# An antibody Fv against a bacterial four helix bundle protein

The binder covered a patch of helix and loop on its target, a bacterial four helix bundle protein. A loop rich in nonpolar and acidic side chains ran through the patch, flanked by helical surface that carried both positive and negative charges.

Target sequence, possibly a single domain of the protein: MRDFRSLDVWRKSHALTLQIHRLTEAFPKAESAGLGGTMRRWSANMTMKIAEACGRDTPFDYVASLRQSRGFATELEYQLLLARDLTFLVEGSYDPIQNDLVEVRKMLTGLIRSQAV

Starting Fv: VH: DVQLQESGPSLVKPSQTLSLTCSVTGDSITNGDWSWIRKFPGNRLEYMGYVNYIGGTYYNPSLKSRISITRDTSKNQYYLDLNSVTTEDTATYYCANLDRGYWGQGTLVTVSA VL: DIVLTQSPATLSVTPGNSVSLSCRASQSVIDLLHWYQQKSHESPRLLIKAATNLMSGIPSRFSGSGSGTDFTLSINSVETEDFGMYFCQQSFVNPITFGGGTKLEIK

Modelled complex:
């Protein structure tokens, strides 16, 4: 089994999860429990699925868990866009988080493709 | 190079609307968020609000319904309107992109009878 | 609103000496605290982003530290061009707020 702590994609995904938790603390209180709560759950799930993949027994199951992680990353990308458009984000905070999230999605895609499936 | 330049009247009478223009060159105002900040006599800075990439706005609650920020993407300009001004609105007004650290030169607006 | 309290209000220093400027937030802003310099008749100039990240083109004698509620801007070996106003700004929650400033002046 792989050690998820050794994967660059896990490190970047975990850092994003922490950042999303901090970012959503700053939402207006009602939105922190709503959209903010959803964003926290999705970011955590994105990272957990990378860790789950490292515990899987077959290359097929490894890739399946990574695809689930990428699914959460894509949905989180929409949630971040929604937070920006609703002006919940402080000015200028969208682009750096979006760029990091896109990078995680690209890393997941590259890792999935490297498994020759 | 990105440059921001404020323009508008330097004197406004009480109860009137203060209207300023920010002209942006070197980047599109559809890239990122674009804000207005003012500096009062005595060096106190106040964030006024921003317009985002799709025209959405955030206004500082301290300004309530007096403030409006709009834009014209074909001219690459964005605007500040501050209604019902008083002498307390005398300040140097800056347009800015705070995330990238871009600031205009500032324009002093005096509110006086 | 998050209140940023800068101290001291005025700091007199002989060129060549080192100084530290303080910014304290009324609640945690994590590391989303930024430092500006403003000289007479000029626009604010961003020096340090996110507590510690020196902006391109800013001399290495400037550095930032801190997190949460207590932040410091340090200037190692102050030069005559460094005199002016220094402001902190938080970007953790809307509305963005600024500190009251520290004036750095020649002793």
């Amino acid at each position: 089994m792989r050690d998820f702590r050794s994967l660059d994609v896990w490190r970047k995904s975990h850092a994003l999860t922490l950042q999303i938790h901090r970012l959503t603390e700053a939402f207006p209180k009602a939105e922190s429990a709503g959209l903010g709560g959803t964003m926290r759950r999705w970011s955590a799930n994105m990272t957990m699925k990378i860790a789950e993949a490292c515990g899987r027994d077959t290359p097929f199951d490894y890739v399946a868990s990574l695809r689930q992680s990428r699914g959460f990353a894509t949905e989180l990308e929409y949630q971040l866009l929604l937070a920006r458009d609703l002006t919940f984000l402080v000015e200028g905070s969208y682009d750096p988080i979006q760029n990091d999230l896109v990078e995680v999605r690209k890393m997941l895609t590259g890792l999935i493709r490297s498994q020759a499936v | 190079d990105v440059q921001l330049q404020e323009s508008g009247p330097s004197l406004v009478k009480p109860s009137q609307t203060l209207s300023l223009t920010c002209s942006v060159t070197g980047d599109s105002i559809t890239n990122g968020d674009w804000s207005w900040i003012r500096k009062f006599p005595g060096n106190r800075l106040e964030y006024m609000g921003y317009v985002n990439y799709i025209g959405g706005t955030y206004y500082n609650p301290s300004l309530k319904s007096r403030i409006s920020i709009t834009r014209d993407t074909s001219k690459n300009q964005y605007y500040l309107d501050l209604n019902s001004v008083t002498t307390e609105d005398t300040a140097t007004y800056y347009c800015a992109n705070l995330d990238r650290g871009y600031w205009g030169q500032g324009t002093l607006v005096t509110v006086s009878a | 609103d998050i209140v940023l309290t800068q101290s001291p209000a005025t700091l007199s220093v002989t060129p060549g000496n080192s100084v530290s400027l303080s910014c304290r937030a009324s609640q945690s802003v994590i590391d989303l605290l930024h430092w500006y310099q403003q000289k007479s008749h000029e626009s604010p100039r961003l020096l340090i982003k996110a507590a510690t990240n020196l902006m391109s083109g800013i001399p290495s004698r400037f550095s930032g530290s801190g997190s949460g509620t207590d932040f410091t801007l340090s200037i190692n070996s102050v030069e005559t061009e460094d005199f002016g106003m220094y402001f902190c700004q938080q970007s953790f929650v809307n509305p963005i707020t600024f500190g009251g400033g520290t004036k750095l002046e020649i002793k």

HC and LC mark the binder's heavy and light chains, numbered sequentially along each chain. The target's loop ran from T87 to G92, with R84 and D85 on the helix before it and R22 and A26 on a separate helix. All structures and binding effects described here were computed, and none was measured.

## 1. HC Y53F

In CDR-H2, HC Y53 lay against target R84 and D85 and formed a hydrogen bond with D85. Phenylalanine kept the ring but removed its hydroxyl.

Computed binding went down, and the starting design was retained. The variant could not be placed reliably on the target. Because only the hydroxyl differed, its bond to the D85 carboxylate was the likely loss.

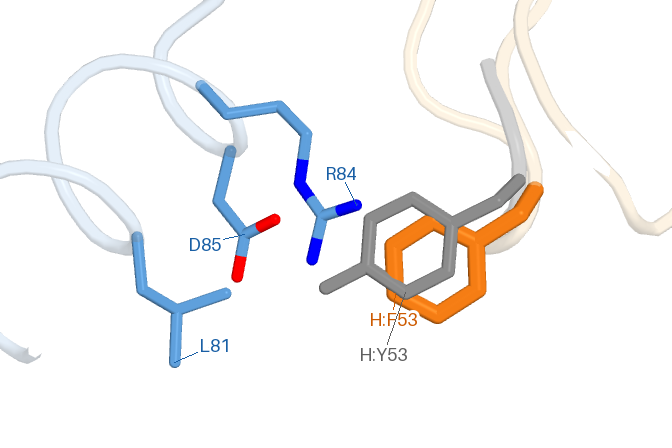
HC Y53F laid onto the earlier design's pose near target L81, R84 and D85, with the old side chain gray, the new one orange and target residues blue. Here and below, any dashes link polar atoms that lie close in one sampled model; the text goes by what most predictions agree on, which may be fewer bonds.

## 2. HC S35F

The small hydroxyl side chain of HC S35, in CDR-H1, made a hydrogen bond to target E91. This substitution put a large aromatic ring in its place.

The design was a far poorer predicted binder and was dropped. No dependable pose emerged, but phenylalanine cannot donate the serine's hydrogen bond, and its bulk probably crowded the space that received the glutamate.

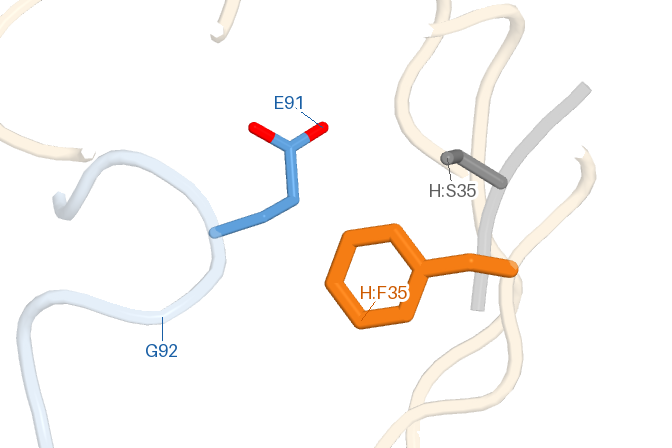
HC S35F with target E91 and G92.

## 3. HC I54L

HC I54, in CDR-H2, rested against target D85. Leucine offered the same size with different branching.

Computed binding stayed about level, so isoleucine remained. Leucine made the same contact with D85, suggesting that the exact shape of this side chain mattered little.

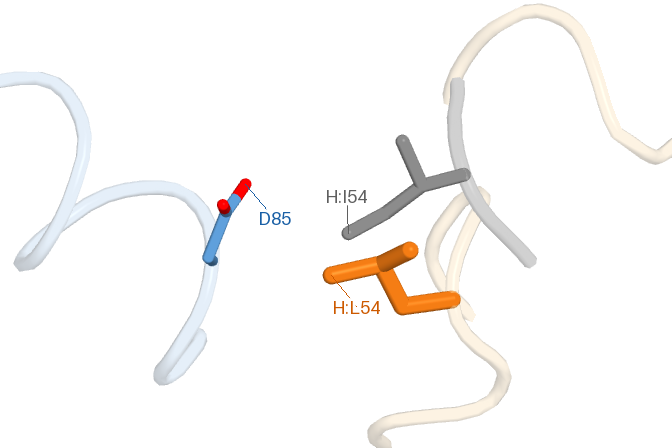
HC I54L beside target D85.

## 4. LC I96Q

LC I96, in CDR-L3, made a nonpolar contact with target V90. Glutamine introduced a polar amide there.

This was a poorer predicted binder than the starting design and was set aside. Its placement was uncertain. A valine side chain offers an amide no hydrogen-bonding partner, so glutamine plausibly gave up hydrophobic contact without compensation.

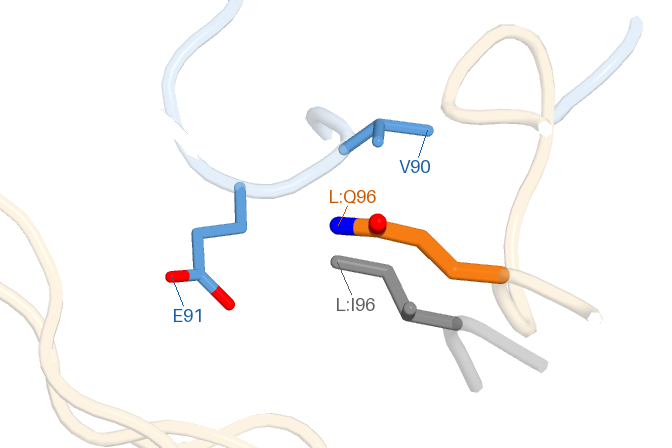
LC I96Q with target V90 and E91.

## 5. HC I54H

Here HC I54, the isoleucine lying against target D85, became histidine, a polar aromatic residue.

The result was neither a better nor a poorer predicted binder, and it was not kept. Histidine only grazed D85. Elsewhere, LC L32 gained contact with target S93 and P96, while LC D31 came near the like-charged target D100. HC Y50 lost its hydrogen bond to the target L89 backbone, and HC Y53 lost contact with target R84. These shifts may have offset one another; together with the leucine result, they suggested a tolerant position.

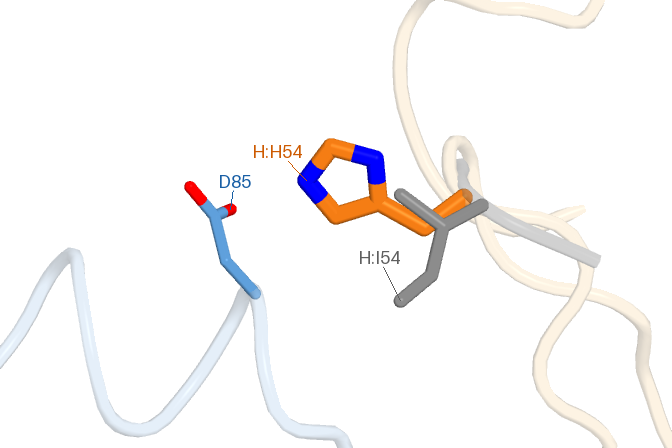
HC I54H near target D85, with the old binder laid onto the new pose.

## 6. HC N52M

HC N52, in CDR-H2, lightly brushed target R84, D85 and T87. Methionine replaced its short amide with a longer, nonpolar chain.

Predicted binding fell, and asparagine stayed. The variant yielded no trustworthy pose, and the slight original contacts did not explain the drop. A small, neutral polar group may have suited this spot beside the end of the target helix.

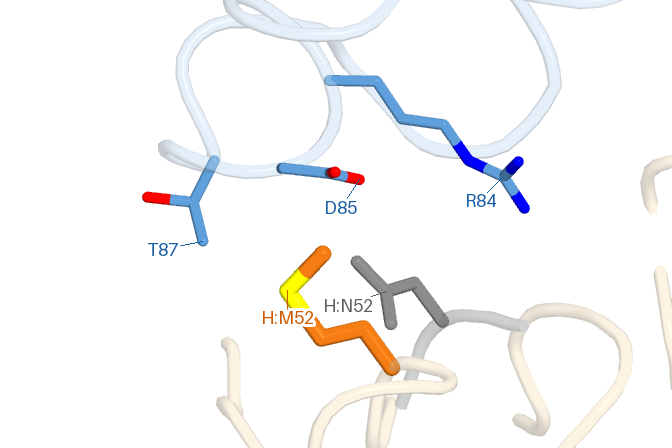
HC N52M with target R84, D85 and T87.

## 7. LC I30V

In CDR-L1, LC I30 leaned on target R22. Valine shortened the side chain by one carbon.

There was no appreciable change in computed binding, and the substitution was not adopted. Valine still reached R22, so the extra carbon appeared dispensable. A hydrogen bond also formed between HC N52 and the target R84 backbone, without evident benefit.

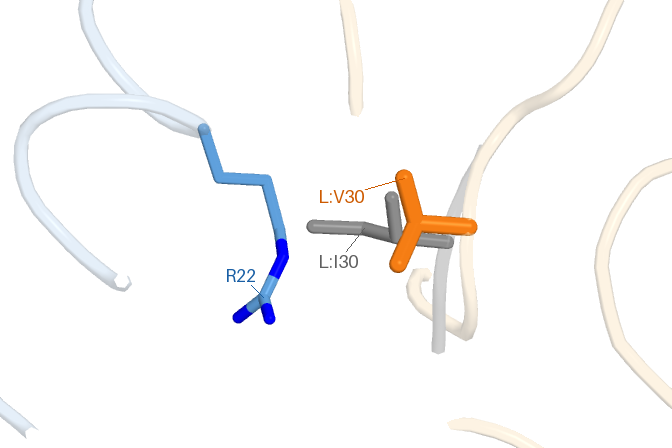
LC I30V beside target R22.

## 8. HC L98F

HC L98, in CDR-H3, lay against target E91 and bonded to it through its own backbone. Phenylalanine enlarged the side chain.

Computed binding held roughly steady, leaving the starting design in place. Both interactions with E91 survived. A backbone hydrogen bond does not require a particular side chain, which probably helped this position accept the ring.

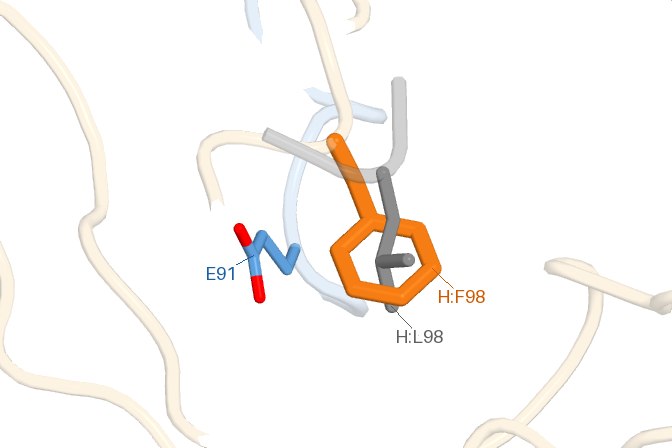
HC L98F with target E91.

## 9. HC N52D

Aspartate replaced HC N52, which had only marginal contact with target R84, D85 and T87. The shape was nearly preserved, but the amide became a carboxylate.

Computed binding went down sharply, and the design was discarded. With no reliable pose, the cause could only be inferred. Aspartate, like methionine, lacked the amide's hydrogen-bond donor, and its negative charge near D85 may have made the penalty larger.

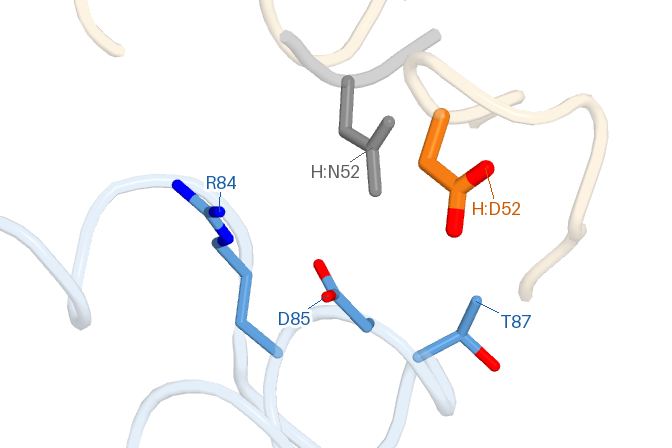
HC N52D with target R84, D85 and T87.

## 10. LC F92W

The ring of LC F92, in CDR-L3, sat against target R22. Tryptophan supplied a broader aromatic surface.

Predicted binding was essentially unchanged, and phenylalanine was retained. Tryptophan kept the R22 contact and also reached target L23. There was apparently room for a larger ring, but more surface alone brought no clear gain.

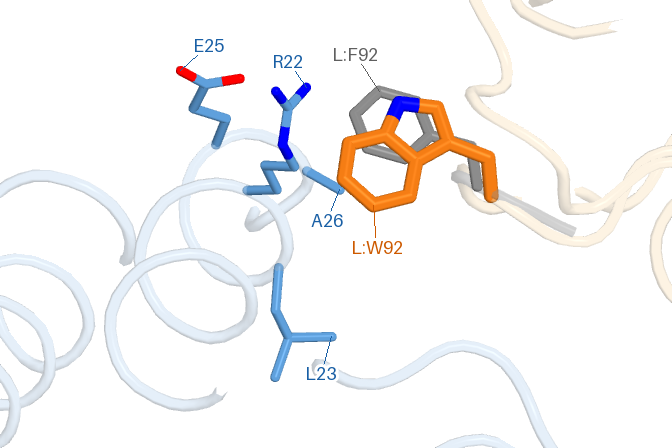
LC F92W with target R22, L23, E25 and A26.

## 11. HC Y58H

HC Y58, in CDR-H2, made only glancing contact with target T87. Histidine put a smaller, more polar ring there.

It gave a poorer predicted binder and was not carried forward. The model could not settle on a pose, and the faint original contact left the loss unexplained. The short, rigid histidine may have surrendered tyrosine's surface without reaching a new partner.

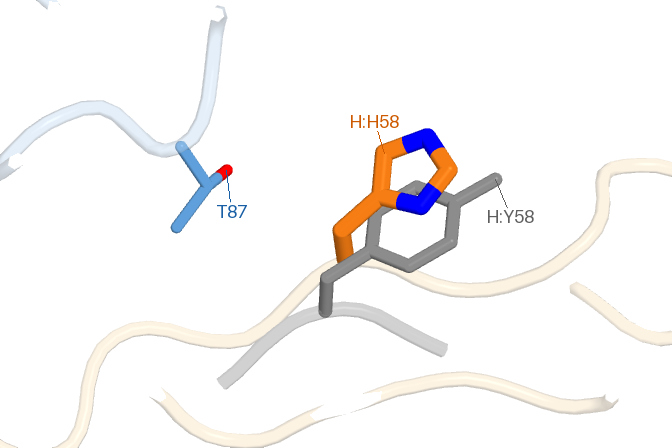
HC Y58H near target T87.

## 12. LC I96F

LC I96, the isoleucine touching target V90, was exchanged for phenylalanine, which was also hydrophobic but larger and flat.

A steep fall in computed binding ruled this design out. Its position on the target was unresolved, though crowding was a plausible cause. Taken with the glutamine result, this suggested that the site needed a side chain both nonpolar and compact.

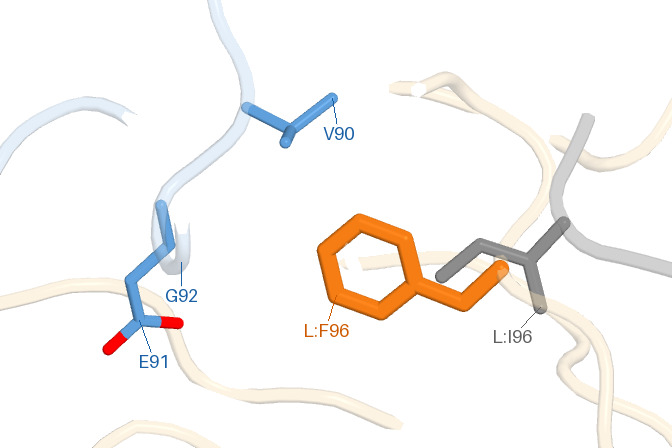
LC I96F with target V90, E91 and G92.

## 13. LC F92Y

This substitution added a hydroxyl to LC F92, whose ring rested on target R22.

The design was a better predicted binder and became the best design so far. Tyrosine formed a hydrogen bond to the R22 backbone and made contact with target A26. Since tryptophan's extra surface had not helped, the well-placed hydroxyl was the likelier source of the gain. HC N52 also bonded to the target R84 backbone, but that bond had appeared with LC I30V without improving the prediction.

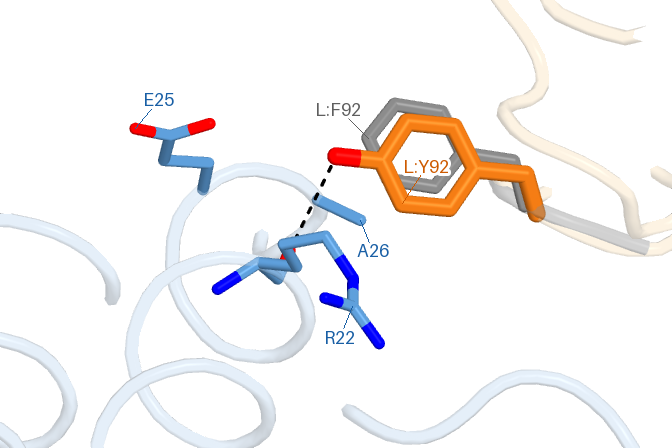
LC F92Y with target R22, E25 and A26.

## 14. HC S35E

On the design carrying LC F92Y, glutamate replaced HC S35, a hydrogen-bond partner of target E91.

Computed binding dropped far below that of the best design so far, and serine was kept. No credible pose was obtained. The substitution probably removed a donor and forced one carboxylate against another. Both replacements tried here were larger than serine and lacked its hydroxyl, consistent with a need for a small donor.

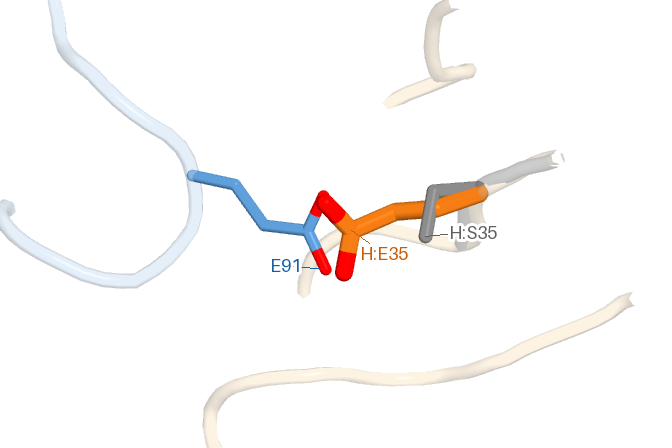
HC S35E laid onto the earlier design's pose beside target E91.

## 15. LC N94Y

LC N94, in CDR-L3, lay against target V90. Tyrosine brought a much bulkier side chain to that contact.

This design was a much poorer predicted binder and went no further. Its contacts could not be assigned with confidence. As with LC I96F, an aromatic ring may have been too large for the space around V90.

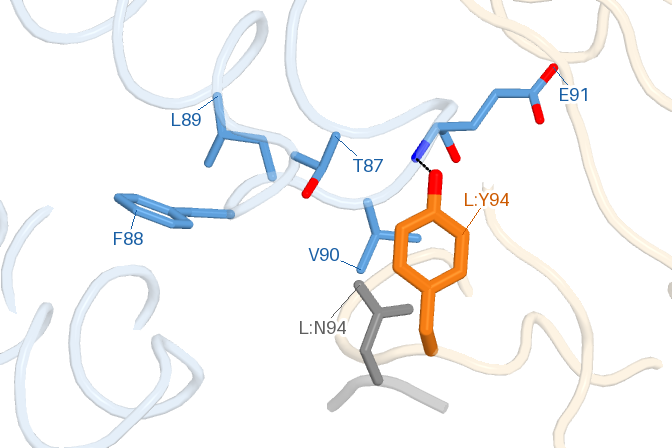
LC N94Y with the target loop residues T87, F88, L89, V90 and E91.

## 16. HC Y50W

In the best design so far, HC Y50 of CDR-H2 touched target T87 and E91 and made a hydrogen bond to the target L89 backbone. Tryptophan exchanged its phenol for a larger indole.

Computed binding declined, so tyrosine stayed. Tryptophan kept only the T87 contact. In addition, HC D33 lost its bond to the target G92 backbone, and LC V93 lost contact with target A26. The indole apparently could not reproduce the hydroxyl's geometry and may have shifted the binder's seating on the loop.

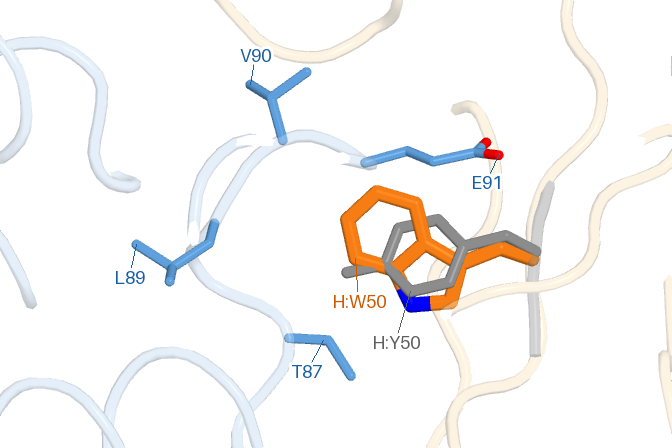
HC Y50W with target T87, L89, V90 and E91.

## 17. HC Y58Q

HC Y58, still only skimming target T87, was changed to glutamine, a flexible side chain ending in an amide.

Computed binding went up, and this design, now carrying HC Y58Q and LC F92Y, became the best design so far. Glutamine formed hydrogen bonds to the backbone of target T87 and L89. Its reach and flexibility probably let it find groups that histidine could not.

Other contacts shifted too. HC Y47 gained contact with target E91, and LC D31 bonded to target Q19 while approaching the like-charged target D100. The hydrogen bonds from HC D33 to the target G92 backbone, HC N52 to the target R84 backbone and the HC T57 backbone to target T87 disappeared.

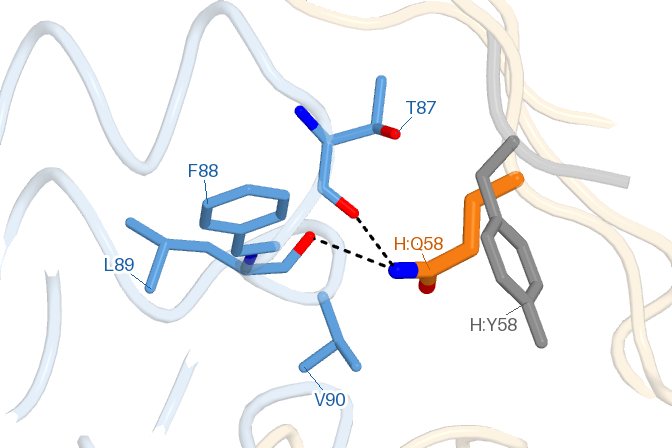
HC Y58Q with target T87, F88, L89 and V90.

## 18. LC D31S

LC D31, in CDR-L1, now made a hydrogen bond to target Q19 and sat close to the negative charge of target D100. Serine was smaller and uncharged.

The result was a better predicted binder, and the substitution was kept. Serine made only slight contact with Q19, and HC Q58 lost its bond to the target L89 backbone. Relief of the repulsion with D100 most likely outweighed these lost hydrogen bonds.

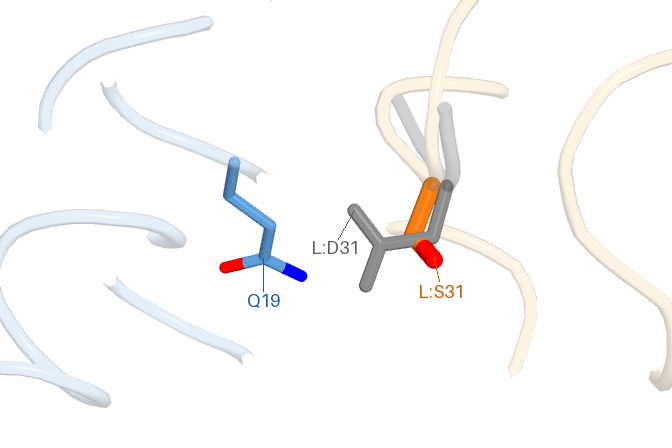
LC D31S near target Q19.

## The final design

The best design overall combined HC Y58Q with LC D31S/F92Y. It was a far better predicted binder than the starting Fv, although its modelled interface was only moderately confident.

Final Fv: VH: DVQLQESGPSLVKPSQTLSLTCSVTGDSITNGDWSWIRKFPGNRLEYMGYVNYIGGTQYNPSLKSRISITRDTSKNQYYLDLNSVTTEDTATYYCANLDRGYWGQGTLVTVSA VL: DIVLTQSPATLSVTPGNSVSLSCRASQSVISLLHWYQQKSHESPRLLIKAATNLMSGIPSRFSGSGSGTDFTLSINSVETEDFGMYFCQQSYVNPITFGGGTKLEIK

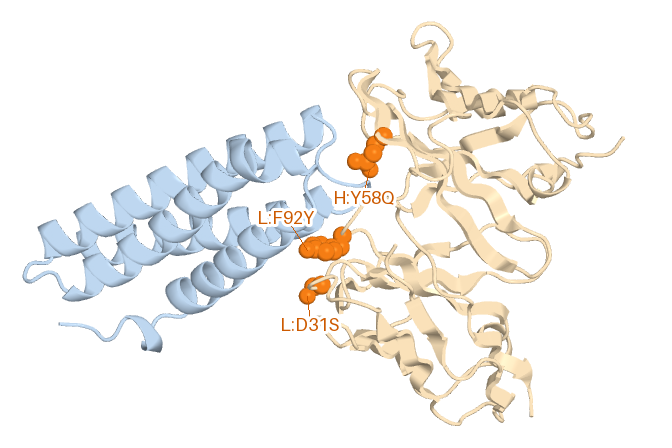
The whole final complex, with the target pale blue, the binder pale orange and side chains that differ from the start as orange spheres.

## What the predictions favor on this target

The predictions favor a snug fit around the target's loop. Target E91 took hydrogen bonds from HC S35, HC Y47 and the HC L98 backbone, and HC 35 did best as a small, neutral donor. Beside target V90, the compact aliphatic LC I96 and the small LC N94 were preferred.

They also favor polar groups that reach the target's backbone: tyrosine at HC 50 for L89, glutamine at HC 58 for T87, tyrosine at LC 92 for R22, and asparagine at HC 52, which bonded to the D85 backbone in the final model. Target D85 was also better served by tyrosine than by phenylalanine at HC 53. HC 54, HC 98 and LC 30 tolerated the replacements tried, without gain.

The predictions argue against larger rings at HC 35, HC 50, LC 94 and LC 96, and against acidic side chains at HC 35, HC 52 and LC 31, near target E91, D85 and D100 respectively. At LC 31 they favor a small neutral residue, even at the cost of a hydrogen bond.